# Reading the interface of a minibinder against a YdhG-like protein

The starting design is an 87-residue minibinder with three helices, modelled against a bacterial YdhG-like domain-containing protein. Helix 3 lies across the target and supplies most of the interface, while helix 1 meets a neighbouring strand and loop.

Target sequence: MEPAEQIDKMIEEHPDWRGEALAEARRIILGVDSGITEHWKYMGAPVWECDGPLVVGNIFKSKVKLGFMYGAQLDDPSGLFNGELKGNQRRSYELYEGDQIDADGLAGLVKAGIERNRSK

Starting binder: SKLEEYEKVEAEIEKATFPELKELAREYVRKGSSKKEAIEVLAKEGRRLAKEKGFKFPKSMSAERIKIFFDTLAELVVDIVYDEAAQ

The predicted pose of the binder on its target:
């Protein structure tokens, strides 16, 4: 099964605010650069990559989590990172019911991640 | 490609270590440990298990990529297990 189809299925299996948030996040991420590819890794998680890893997505009972695999290296001018703040490498943007995704902020973080990957 | 080679070994390690890492995370839930502590422990254990099971990373694969792989795997396993326990 293609990764994109796996991600579609994951969204469909959560027909509530969580599936909607993941779908919106996916659209924003993919819109940043045509070179971004979708993957299915870590035994059941969507992963977005462009010249290296960028974001891991997950749905939990009360939140949707966007894990930035090199998030500690990224400037976060909009202040989106609210998880994994003590980690050496990863940061996460965690969404709860009623949250609105900061589309420009998210796109900016993804772009910064791509720039970081390309400098390596 | 080198990226495909890296992803292949990562996928094999994930599959080989996931059940043991889940069981370890469940032990940390039962002990009442923080997620942060559990993630740190599981990242170290994941790396140890991969080595013990004979997995080798390609020489071209950076230490940074290897570290992020085990840290991410540990975080995801801990998140899954701790979310289950919150029922």
């Amino acid at each position: 099964m293609e990764p994109a189809e796996q991600i579609d299925k994951m969204i469909e299996e959560h027909p509530d605010w969580r599936g909607e948030a993941l779908a919106e996040a996916r659209r924003i991420i993919l819109g940043v650069d045509s070179g971004i590819t979708e993957h299915w890794k870590y035994m059941g998680a969507p992963v977005w990559e462009c010249d290296g890893p960028l974001v891991v997505g997950n749905i939990f009972k009360s939140k949707v989590k966007l894990g930035f695999m090199y998030g500690a290296q990224l400037d976060d001018p909009s202040g989106l990172f609210n998880g994994e703040l003590k980690g050496n490498q990863r940061r996460s943007y965690e969404l709860y019911e009623g949250d609105q995704i900061d589309a420009d902020g998210l796109a900016g973080l993804v772009k910064a991640g791509i720039e970081r990957n390309r400098s390596k | 490609s080198k990226l495909e080679e890296y992803e292949k070994v990562e996928a094999e390690i994930e599959k080989a270590t996931f059940p043991e890492l889940k069981e370890l995370a469940r032990e940390y839930v039962r002990k009442g440990s923080s997620k942060k502590e559990a993630i740190e422990v599981l990242a170290k254990e994941g790396r140890r298990l991969a080595k013990e099971k004979g997995f080798k990373f390609p020489k071209s694969m950076s230490a940074e990529r290897i570290k992020i792989f085990f840290d991410t795997l540990a975080e995801l396993v801990v998140d899954i297990v701790y979310d289950e326990a919150a029922q």

All structures here, and all verdicts on whether a substitution helps or hurts binding, are computed rather than measured.

Near the start of helix 3, binder E64 pairs with target R116, and binder I68 sits among target M69, Y70, Q89 and R90. Binder F69, T72, L73 and L76 gather around target Y42. The binder's acidic D71, E75 and D79 face target R90 and K65, and its D83 meets the target loop at F60 and K61. From helix 1, binder E7, E14 and F18 cover the target's K41 to M43 stretch.

Each variant is compared with the incumbent, meaning the best design so far.

## D71H

According to the structural model, D71H decreases binding to the target. The aspartate on binder helix 3 forms a salt bridge with target R90, whereas the mostly neutral histidine finds no lasting partner. Binder E75 also loses its bridge to target K65, so weaker charge pairing is the likely cause. The starting design remains the incumbent.

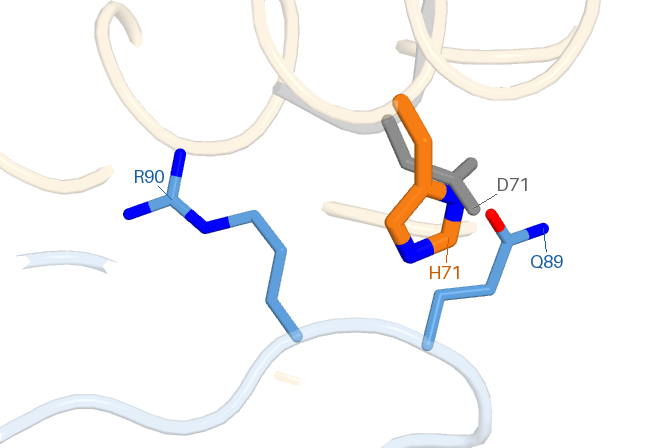
D71H beside target Q89 and R90, with the old side chain gray, the new one orange and target residues blue. The close-ups each come from a single predicted structure, whose polar contacts are dashed; some don't hold up in repeat predictions, and the text doesn't count them.

## L73F

When L73F is introduced into the incumbent, predicted binding improves. Leucine in the middle of helix 3 touches target Y42, and phenylalanine reaches target M43 as well. The larger ring probably covers this hydrophobic loop more fully, outweighing a lost hydrogen bond between binder E64 and target Q73. L73F is carried forward.

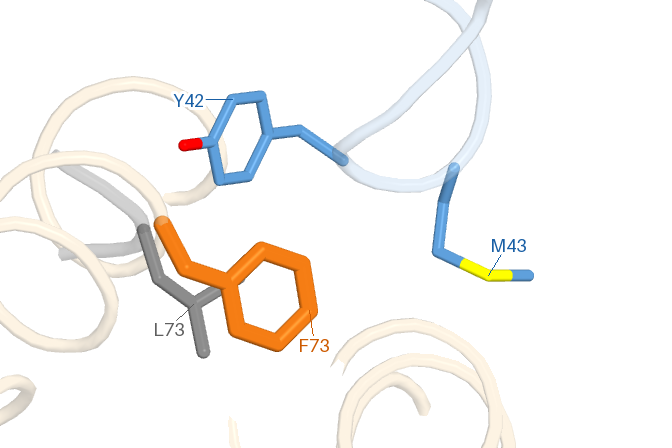
L73F with target Y42 and M43.

## D71Y

Where D71Y is made, the binder's computed affinity falls sharply. Tyrosine gives up the salt bridge to target R90 without making a stable contact of its own, and binder K67 comes away from target Q89. With histidine also faring poorly here, the negative charge seems to be what matters, though a small side chain may help too. The binder keeps D71.

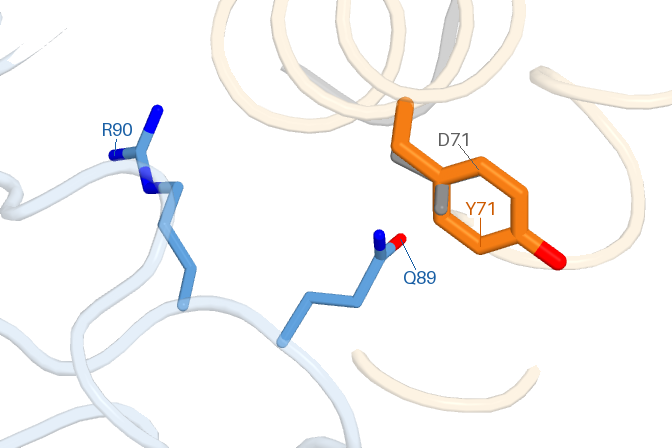
D71Y with target Q89 and R90.

## R65K

R65K appears detrimental to binding in the model. This helix 3 arginine sits near the like charge of target K41, while the lysine only grazes target Y70, and binder K67 loses its packing against target Q89. These contacts do not clearly explain the decline, since leaving a like charge should help. The arginine stays.

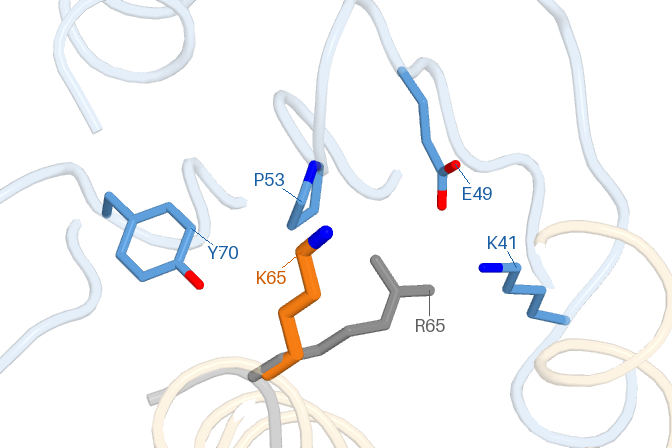
R65K among target K41, E49, P53 and Y70.

## L76T

With L76T, the binder is predicted to grip the target better. Leucine on helix 3 rests against target Y42 and V56, and the smaller threonine retains only Y42. Binder Q87 also loses its packing with target K61. Perhaps less bulk lets the helix settle, but the contacts alone do not account for the gain. L76T joins L73F in the incumbent.

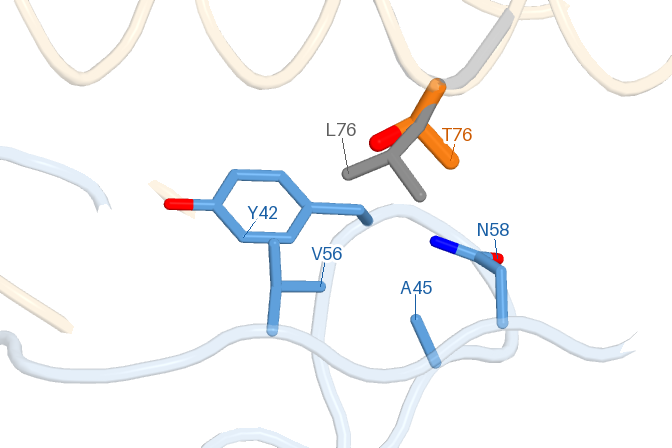
L76T with target Y42, A45, V56 and N58.

## E64M

According to the structural model, E64M greatly decreases binding. Glutamate near the start of helix 3 lies against target Y70, bridges to target R116 and can hydrogen-bond to target Q73. Methionine touches target Y70 and Q89 but offers neither polar interaction. Packing is also lost between binder I68 and target R90, and between binder E75 and target E84. Nonpolar contact seems a poor trade for the charge pair, and the substitution is dropped.

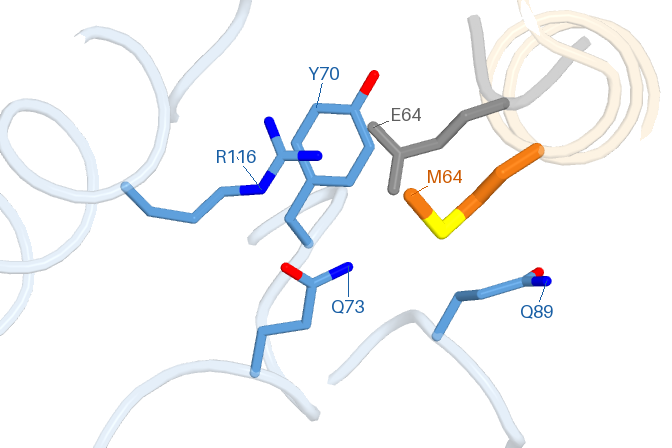
E64M with target Y70, Q73, Q89 and R116.

## D83E

When D83E is introduced into the incumbent, predicted binding declines steeply. Near the end of helix 3, both acids lie against target F60 and K61 and hydrogen-bond to the K61 backbone. What disappears is hydrogen bonding to target K61 from the binder's own backbone, at positions 83 and 84. The extra methylene plausibly displaces the helix end, so conserving charge is not enough. The binder keeps D83.

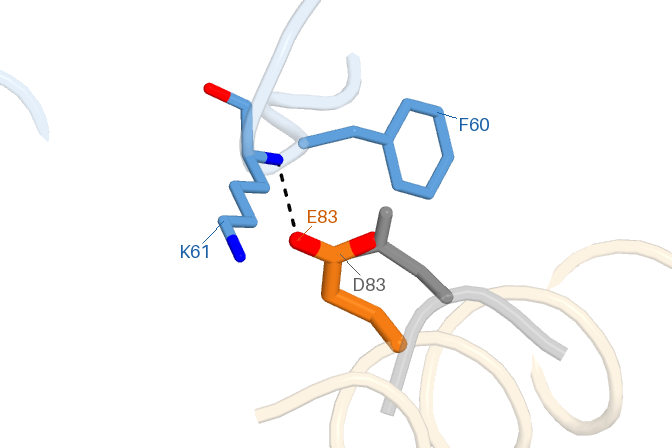
D83E with target F60 and K61.

## D83R

Where D83R is made, modelled affinity drops a long way. Arginine loses the aspartate's hold on target F60 and K61 and merely brushes target M10, H14 and I59. Elsewhere, binder K35 now touches target F60 and binder T76 touches target A45, while binder E10 loses a salt bridge with target K41. This suggests a shifted pose, with the target loop again preferring the short aspartate. The incumbent is unchanged.

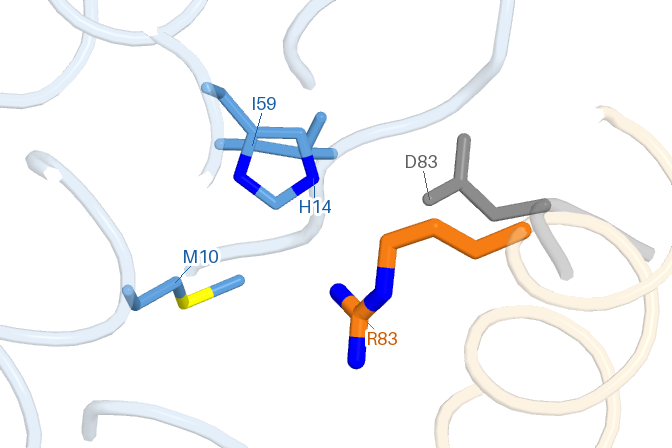
D83R with target M10, H14 and I59, the old binder laid onto the new pose.

## E64K

E64K appears highly detrimental to predicted binding. Lysine still lies against target Y70, but it puts a positive charge beside target R116, where glutamate makes a salt bridge. Contacts further along helix 3 go too, including that of binder K67 with target Q89. Methionine and lysine both preserve the Y70 contact and both fare badly, which points to the acid as the important feature. Binder E64 stays.

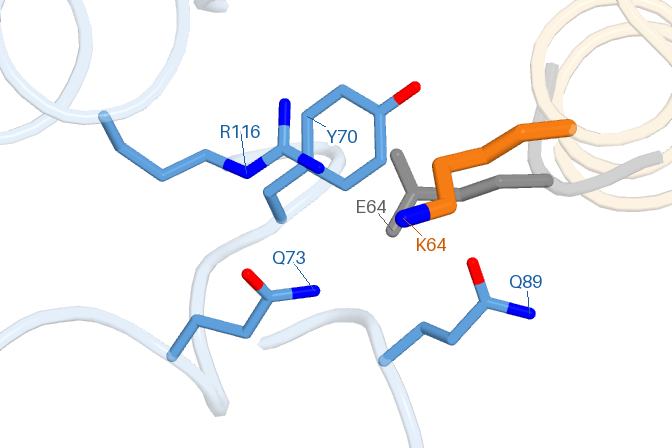
E64K with target Y70, Q73, Q89 and R116.

## I68Y

With I68Y, the binder is expected to grip the target far worse. Isoleucine on helix 3 nestles among target M69, Y70, Q89 and R90, while tyrosine contacts target P53 and M69. Binder T72 gains a hydrogen bond to target R90, but binder E64 loses both target Y70 and R116. The ring is probably too large for this niche and dislodges its neighbour. Isoleucine is retained.

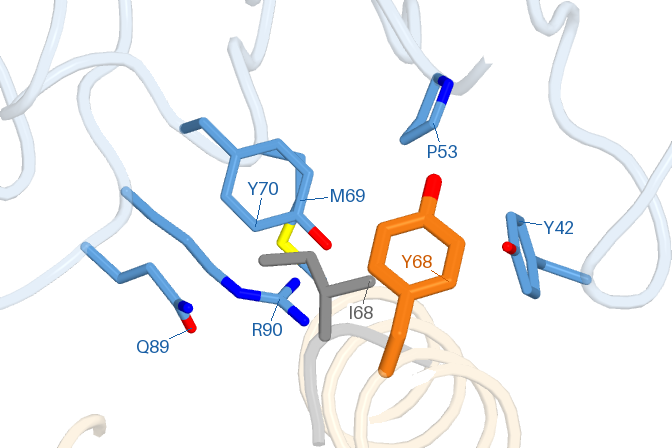
I68Y among target Y42, P53, M69, Y70, Q89 and R90.

## E7L

According to the structural model, E7L increases binding. The helix 1 glutamate bridges to target K41 but also sits close to the acidic target E49. Leucine instead packs against target H39 and K41. Binder E10 adds packing against that lysine, and binder K67 switches from packing to hydrogen bonding with target Q89. Relief of repulsion and new nonpolar contact probably repay the lost salt bridge. The incumbent becomes E7L+L73F+L76T.

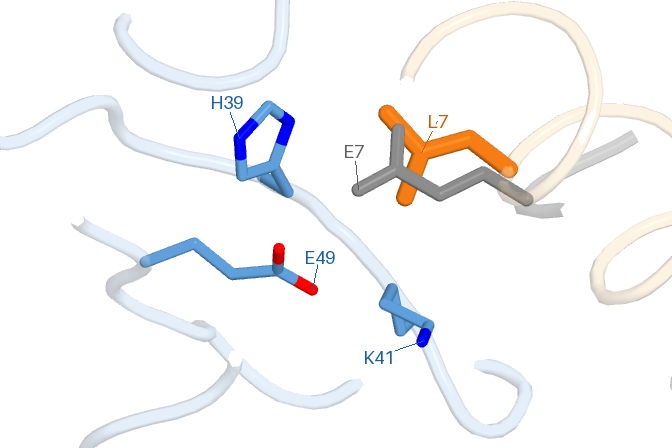
E7L with target H39, K41 and E49.

## A86E

When A86E is introduced into the incumbent, computed binding holds steady. Alanine at the tip of helix 3 hardly reaches target K61, whereas the glutamate hydrogen-bonds to it through the binder backbone. A bond so near the chain end may be too loosely held to add much. The substitution is not kept.

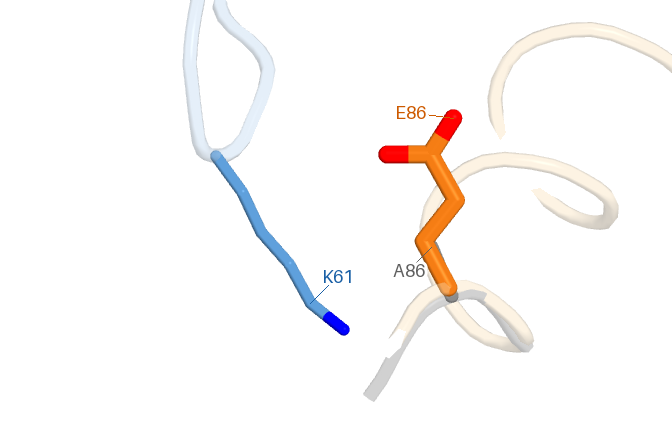
A86E beside target K61.

## E75L

Where E75L is made, predicted affinity is preserved. This helix 3 glutamate bridges to target K65 and R90, at the price of lying near the like charge of target E84. Leucine keeps the packing against target E84 and R90 without the charge interactions, and binder D71 loses its bridge to target R90. Lost attraction and relieved repulsion may roughly cancel. The result also cautions against explaining binder D71 by its salt bridge alone. Binder E75 stays.

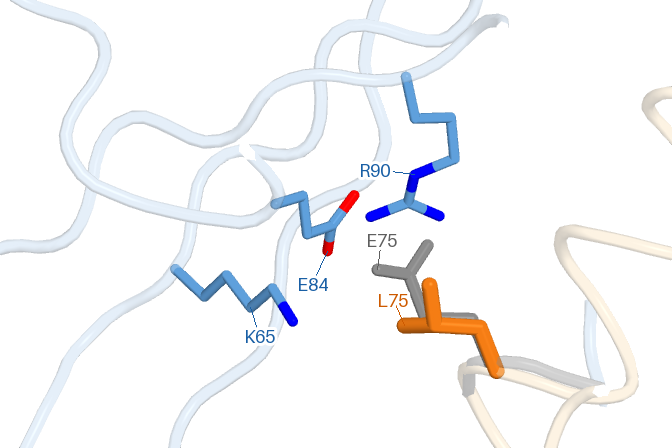
E75L with target K65, E84 and R90.

## A11K

A11K appears inconsequential for modelled binding. Alanine on helix 1 has no persistent target contact, while lysine lies against target K41. Binder E14 gains a salt bridge to that residue, but binder E10 stops packing against it and nears target E49, and binder K67 loses its hydrogen bond to target Q89. It looks like an even exchange, and the incumbent keeps alanine.

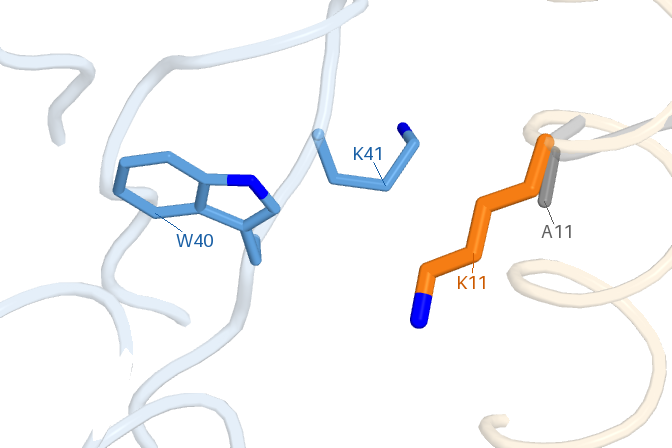
A11K with target W40 and K41.

## Q87N

With Q87N, the binder is predicted to grip the target about the same. Either amide at the binder's last position only skims target K61, so shortening it presumably has little to disturb. Glutamine remains.

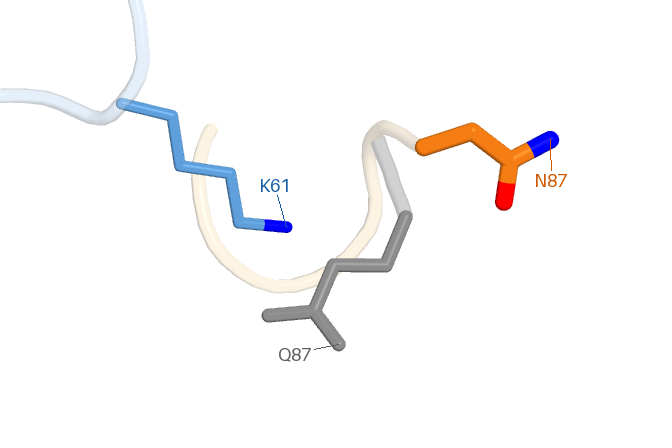
Q87N beside target K61.

## E14F

According to the structural model, E14F decreases binding severely. The helix 1 glutamate lies along target K41, Y42 and M43 and hydrogen-bonds to the Y42 backbone. Phenylalanine still touches Y42 and M43 but cannot make that bond. Helix 3 suffers too: binder T72 leaves target M69, binder F73 leaves target M43, and the backbone of binder D83 loses its bond to target K61. The glutamate may therefore help position the whole binder, and it is retained.

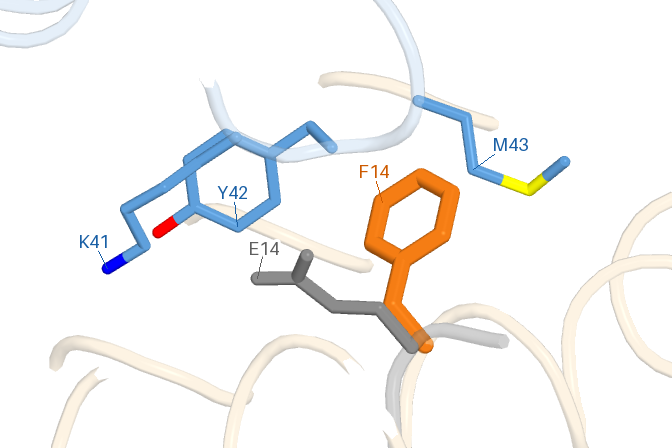
E14F with target K41, Y42 and M43.

## E7L+L73F+L76T

The best design of the series is E7L+L73F+L76T. It is predicted to bind far better than the start, and its interface is modelled with confidence.

Final binder: SKLEEYLKVEAEIEKATFPELKELAREYVRKGSSKKEAIEVLAKEGRRLAKEKGFKFPKSMSAERIKIFFDTFAETVVDIVYDEAAQ

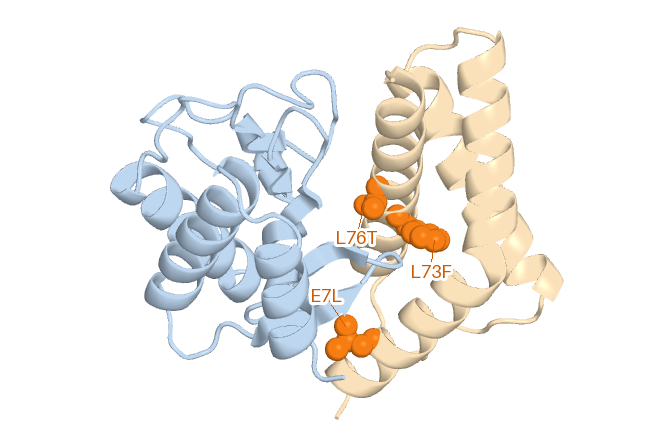
The whole final complex, with the target pale blue, the binder pale orange and the E7L+L73F+L76T side chains as orange spheres.

For this target, the predictions favor a mostly hydrophobic centre around its Y42 and M43, built from binder F18, F69, T72, F73 and T76. Size has to suit each site: phenylalanine is preferred to leucine at binder position 73, threonine to leucine at 76, and isoleucine to tyrosine at 68. At binder position 7, where the target presents mixed charges, leucine does better than glutamate.

Around that centre, they favor particular acids on the binder: E14 against the target Y42 backbone, E64 opposite target R116, D71 opposite target R90, and the short D83 at the target's F60 and K61 loop. Arginine is preferred to lysine at binder position 65, while positions 11, 75, 86 and 87 tolerate the substitutions tried. The changes to avoid in the binder are removing the acid at 14, 64, 71 or 83, lengthening residue 83 even to glutamate, and crowding position 68 with a large ring.